A histidine lay at the heart of the site on this BolA-like protein from green plants (Viridiplantae), on a helix that also presented two leucines and an arginine beside an exposed strand. Every verdict on binding here came from calculation, as did the structures, and none from experiment.

Target sequence: MGVSKEQVIATLTSKLNPVHLEVIDTSGGCGASFVVEIVSEQFEAKRLLERHRIVNAALEEEMKEIHALSIKKVQTPQQWKPESQHSETTPTTEA

Starting minibinder, 78 residues: MSKKEIARELVRVAEKYLSGEIRRISKEAAIRYFRLVRKYDPEYADESDEKDAMELYRKNPAGLMSFFYEFGEEVLAQ

A model of the two together, with the target as the first chain:
Amino acid sequence: MGVSKEQVIATLTSKLNPVHLEVIDTSGGCGASFVVEIVSEQFEAKRLLERHRIVNAALEEEMKEIHALSIKKVQTPQQWKPESQHSETTPTTEA
Amino acid sequence: MSKKEIARELVRVAEKYLSGEIRRISKEAAIRYFRLVRKYDPEYADESDEKDAMELYRKNPAGLMSFFYEFGEEVLAQ
């Protein structure tokens, strides 16, 4: 009795608002093991250990059903895809 | 051990655990590996950092191994 990939995606999307998220079931579809790549602005100014702790804490409930959660990448959008800023939100319109 | 030797060891053990080649990492080993991180990165010297790392290990050993993997890879990329 594991968790669905869709549930993991939904939880991470809801809590971390990623600009990129990839979740792979590595247990042959049993929902017992996952690998995650996640890019979120919430990792800004956070040390690597904190980023990993944040992702694992977000999935605390799912972790009760998952045997292993591996995290391949925890990056800010700037580290991952600078081009994702093609509309930088500096709301300063002309004054 | 040199900085790069420690980084290679962290990557090696993390890869083996995450691939399933090693099925268990003891609490004592996890502590020892994190203290190697502390030795080379003074930003992790705070006692709360070891507590945080061991809390992660307790809840998800693969989570701490993932951290060791990325940390080691970043050191090796320097």
């Amino acid at each position: 009795m594991g968790v669905s990939k869709e549930q993991v995606i939904a939880t991470l999307t809801s809590k971390l608002n990623p600009v990129h998220l990839e979740v792979i079931d590595t247990s042959g579809g049993c929902g017992a093991s996952f690998v995650v790549e996640i890019v979120s602005e919430q990792f800004e100014a956070k040390r690597l250990l904190e980023r990993h702790r944040i992702v694992n804490a977000a999935l605390e409930e799912e972790m009760k059903e998952i045997h292993a959660l591996s995290i391949k990448k925890v990056q800010t959008p700037q580290q991952w895809k600078p081009e994702s800023q093609h509309s930088e939100t500096t709301p300063t319109t002309e004054a | 051990m040199s900085k790069k030797e420690i980084a290679r060891e962290l990557v090696r053990v993390a890869e083996k655990y995450l691939s399933g080649e090693i099925r268990r990492i003891s609490k004592e080993a996890a502590i020892r590996y994190f203290r190697l991180v502390r030795k080379y990165d003074p930003e992790y010297a705070d006692e709360s950092d070891e507590k945080d790392a061991m809390e992660l290990y307790r809840k998800n050993p693969a989570g701490l191994m993932s951290f060791f993997y990325e940390f080691g890879e970043e050191v090796l990329a320097q």

In the starting model, binder F67 rested against that histidine, H52, and the target's L48 and L49. Acidic binder residues paired with target R47 and R53, while binder N60 and S66 hydrogen-bonded to the strand's backbone. Each mutant was made from the template, meaning the best binder design up to that point.

F67L came out far behind in the prediction. The leucine, in binder helix 4, still met target L48, L49 and H52, but binder Y44 lost its hydrogen bond to the L48 backbone. A smaller side chain probably filled this patch less well than the flat ring.

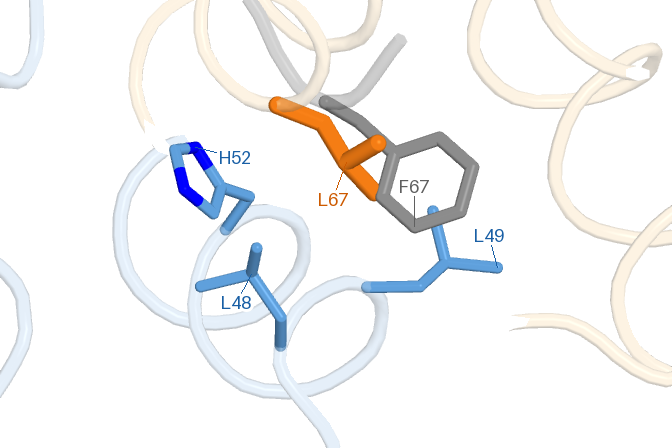
Binder F67L beside target L48, L49 and H52, with the old side chain gray, the new one orange and target residues blue. The close-ups each come from a single predicted structure, whose polar contacts are dashed; the discussion ignores those that don't recur across predictions.

F71Y, also in helix 4, was favored by the calculation and became the template. Either ring only grazed target L48. Elsewhere, binder E43 settled against target R47, and binder D52 neared the like-charged target E50. These shifts did not clearly explain the gain.

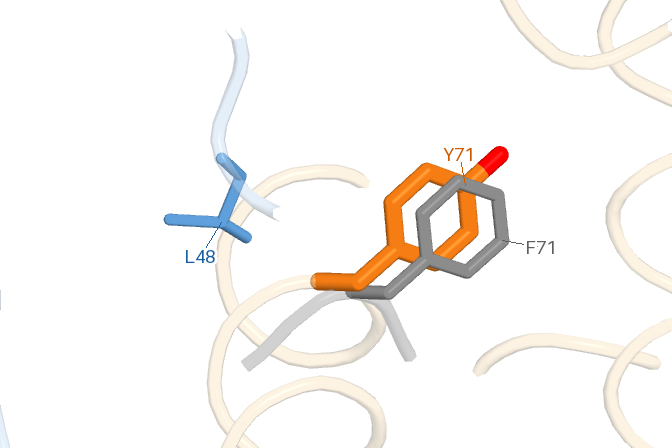
Binder F71Y near target L48.

N60L, in the loop before helix 4, was far less likely to bind, by the model. The asparagine had touched target M63 and hydrogen-bonded to target N56 and the L69 backbone. Leucine's side chain cannot make such bonds, which may be why the mutant could not be placed reliably.

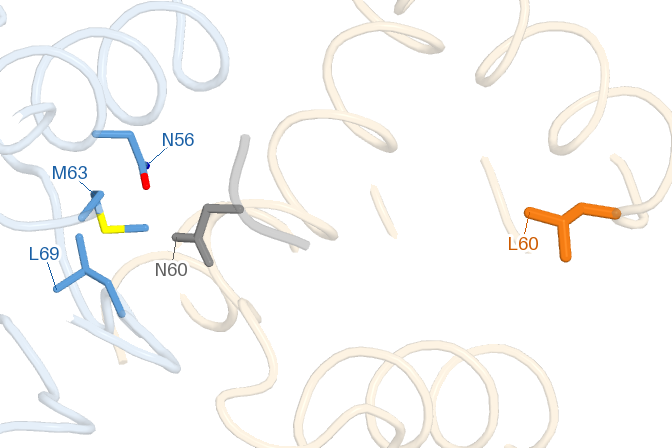
Binder N60L laid onto the earlier pose, with target N56, M63 and L69.

Together, F34L and E70L underperformed badly in silico. In binder helix 2, L34 scarcely reached target L49, where the phenylalanine had rested. In helix 4, binder E70 had lain against target L48 and K73 and hydrogen-bonded to H52 and the V74 backbone, whereas leucine met target I71 and K72 instead. Either loss could have been responsible.

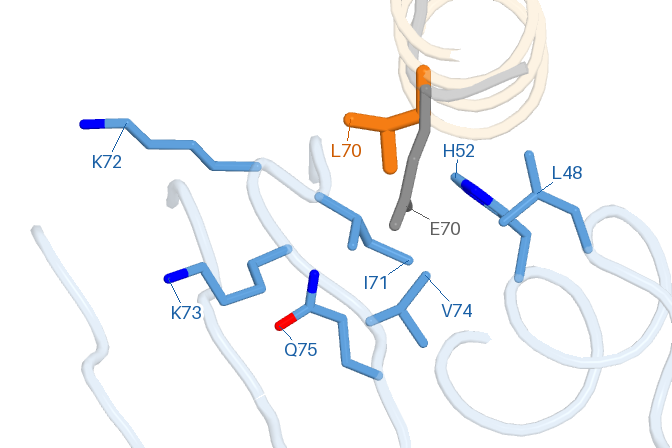
Binder E70L with target L48, H52 and I71 through Q75.

D52L with E74Q came out ahead in the prediction, and both were carried forward. In helix 3, binder L52 kept contact with target R53, trading a salt bridge for a backbone hydrogen bond, and removed a negative charge near target E50. Binder Q74, in helix 4, remained peripheral, brushing target L48. Relief of repulsion was a plausible cause, but the mutations were not separated.

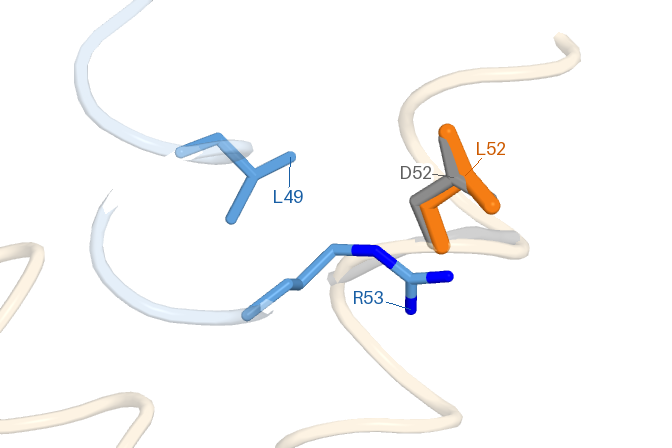
Binder D52L beside target L49 and R53.

The pair F34W and D49E was computed to be unfavorable. Tryptophan preserved the contact with target L49. In helix 3, however, binder E49 lost the aspartate's salt bridge to target R47 and only skimmed target L49, a possible source of the cost.

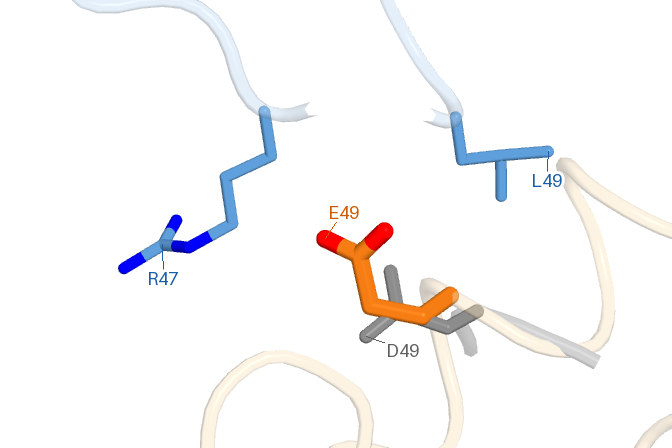
Binder D49E in the double mutant, with target R47 and L49.

D49E alone was strongly disfavored by the calculation. This time the salt bridge to target R47 survived, so the contacts did not explain the drop. The shorter aspartate may have held the charge in a better position.

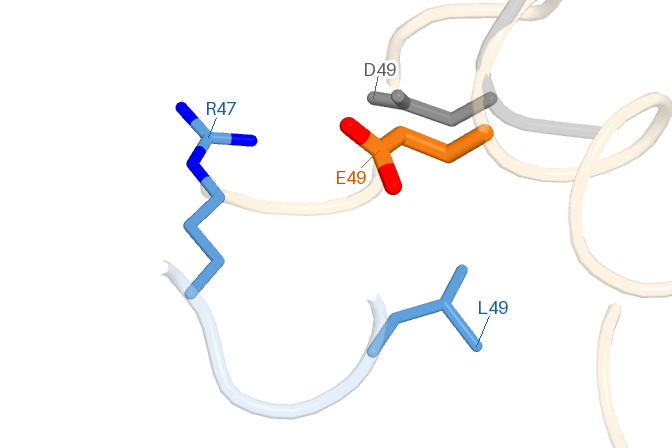
Binder D49E as a single mutation, with target R47 and L49.

D46S, in the loop before helix 3, fell far behind in the prediction. The aspartate had no stable partner, and serine gained a hydrogen bond to target R47. Yet binder E43 and Y44 stopped nestling against R47, and Y44 lost its bond to the target's L48 backbone. The rearrangement apparently cost more than new contacts with target L48, L49 and S70 returned.

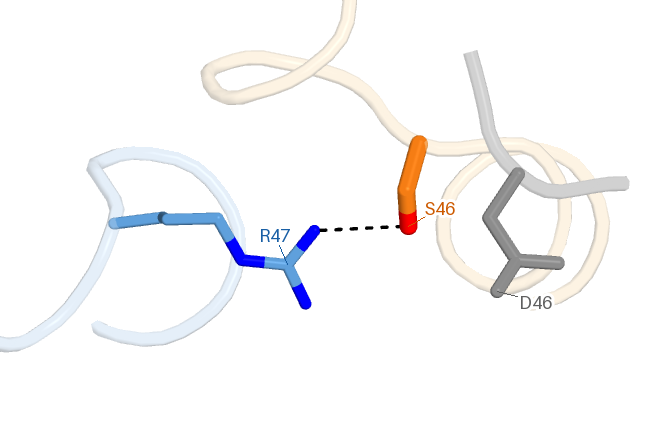
Binder D46S beside target R47.

Y69R outperformed the template in silico and was kept. The tyrosine, in helix 4, had made no lasting contact, while arginine lightly touched target S70, I71 and K72. A flexible polar side chain may have suited this rim, though such faint contacts offered little explanation.

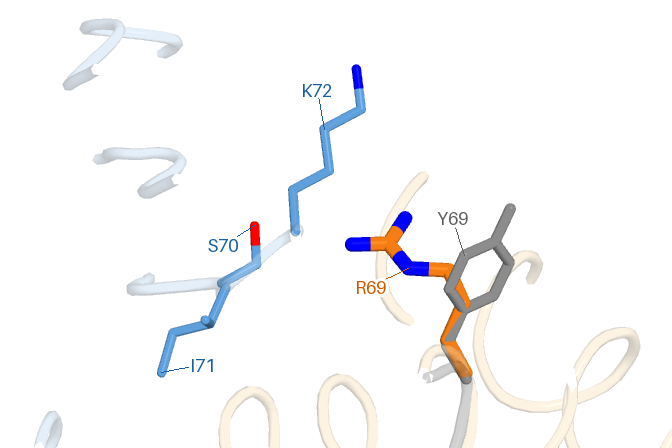
Binder Y69R near target S70, I71 and K72.

Combining K4R and F34W left the prediction essentially unchanged, and neither was kept. Binder position 4, in helix 1, stayed out of the interface, and W34 lay against target L49 as phenylalanine had. The larger ring seemed tolerated, without evident benefit.

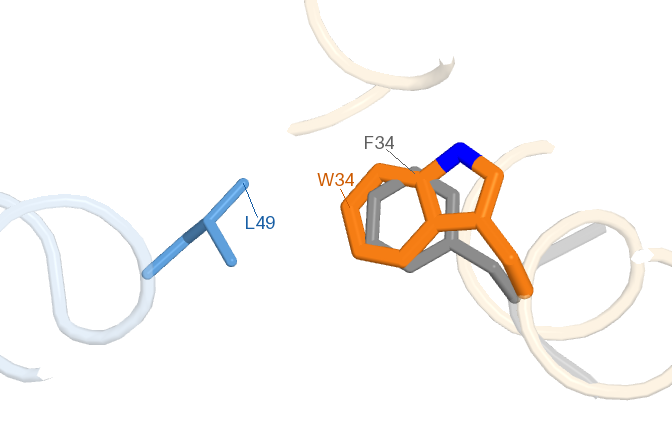
Binder F34W beside target L49.

With Y44S, the design was less likely to bind, by the model. This loop tyrosine had pressed against target R47 and L49 and hydrogen-bonded to the backbone of L48 and L49. Serine hardly reached R47, and a new salt bridge from binder D46 to that arginine apparently did not compensate.

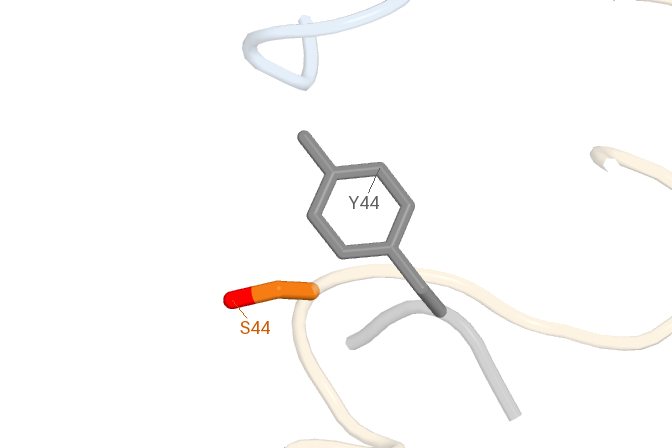
Binder Y44S, with the old binder laid onto the new pose and no target residue near enough to draw.

The double reversion L52D and R69Y was computed to be highly unfavorable. Binder D52 regained its salt bridge to target R53, but binder E55 lost its own. Binder Y69 only brushed target K72, and binder N60 lost its bond to the target's L69 backbone. The result agreed with the earlier gains without dividing the credit.

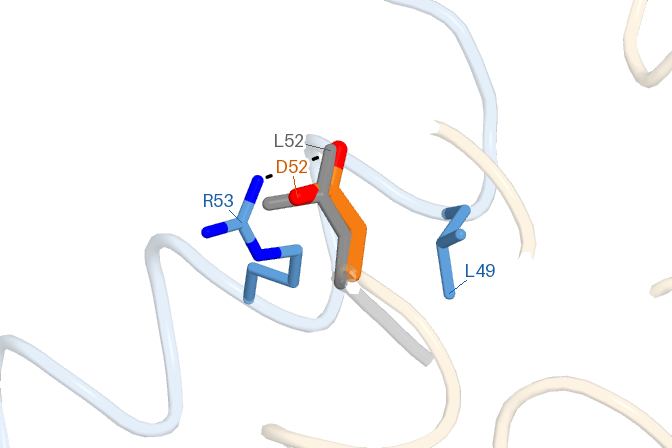
Binder L52D beside target L49 and R53.

L52W with E70D underperformed by a wide margin in silico. Tryptophan stayed against target R53 but lacked the backbone hydrogen bond, and binder L56 lost touch with that arginine. Binder D70 kept its contacts with target L48 and H52 but no longer reached K73 or the V74 backbone. Extra bulk, shorter reach or both may have mattered.

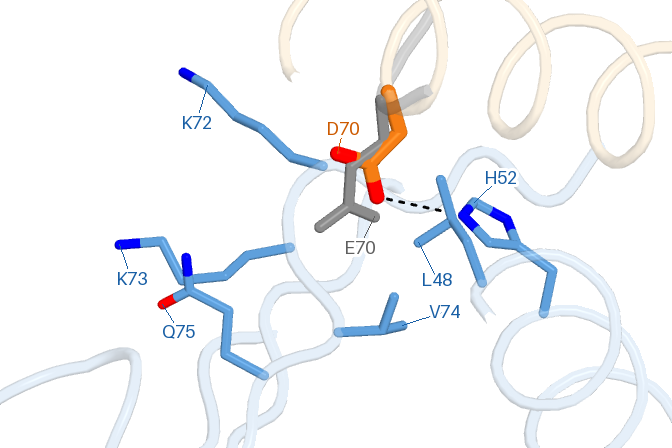
Binder E70D with target L48, H52 and K72 through Q75.

The calculation strongly disfavored S66I, in helix 4. Isoleucine touched target L69 and I71 but gave up serine's hydrogen bond to the I71 backbone. Across the interface, binder Y44 also lost its bonds to the target's backbone, suggesting that the bulkier side chain had shifted how the binder sat.

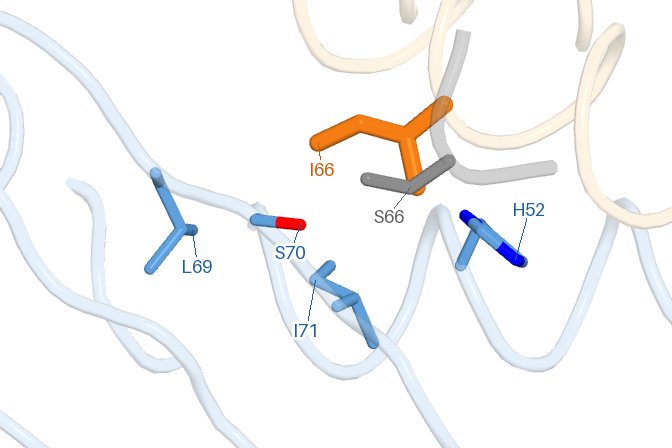
Binder S66I with target H52, L69, S70 and I71.

V37Q, in helix 2, came out behind in the prediction. Neither side chain engaged the target consistently, but binder Y44 lost its bond to the target's L48 backbone. The effect was probably indirect, perhaps through the binder's own packing.

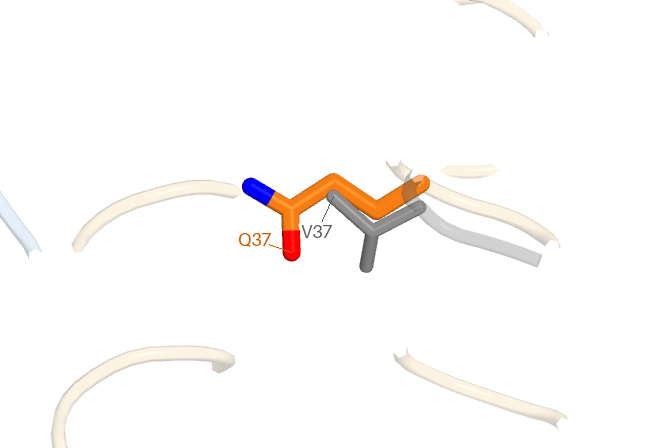
Binder V37Q, with no target residue near enough to draw.

F67R made binding far less likely, by the model. The phenylalanine had covered target L48, L49 and H52, whereas the mutant found no dependable placement. A positive charge was presumably ill suited to a largely nonpolar patch flanked by basic residues.

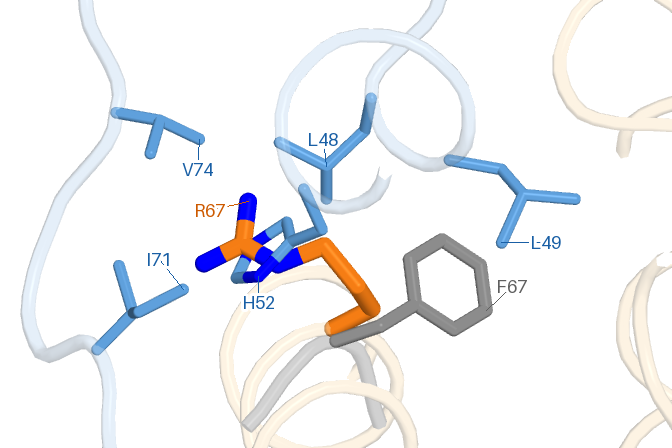
Binder F67R laid onto the earlier pose, with target L48, L49, H52, I71 and V74.

The best design carried D52L, Y69R, F71Y and E74Q. It came out far ahead of the start in the prediction, with a confidently modelled interface in which binder Y71 now rested on target L48.

Final sequence: MSKKEIARELVRVAEKYLSGEIRRISKEAAIRYFRLVRKYDPEYADESDEKLAMELYRKNPAGLMSFFREYGEQVLAQ

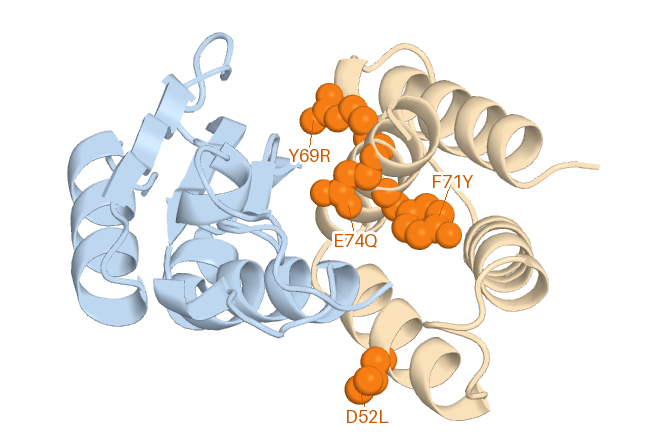
The whole final complex, with the target pale blue, the binder pale orange and side chains that differ from the start as orange spheres.

Overall, the predictions favored aromatic cover for target L48, L49 and H52, supplied by binder F67 and Y44 with a ring at position 34. Around it, they favored polar side chains of the right length: binder N60, S66 and E70 to bond with the backbone of target L69, I71 and V74, and binder D49 to pair with target R47. Near target R53 and E50, the preferred designs had leucine at binder position 52, introduced along with Q74, and left the salt bridge to binder E55. At the rim, the calculation preferred binder R69 and Y71.

The predictions argued against a smaller or charged residue at binder position 67, nonpolar replacements for the strand's hydrogen-bonding partners, and a longer acid at binder position 49. They also went against replacing binder D46 with serine or V37 with glutamine, and every mutant that lost a hydrogen bond between binder Y44 and the target's backbone was computed to be less favorable.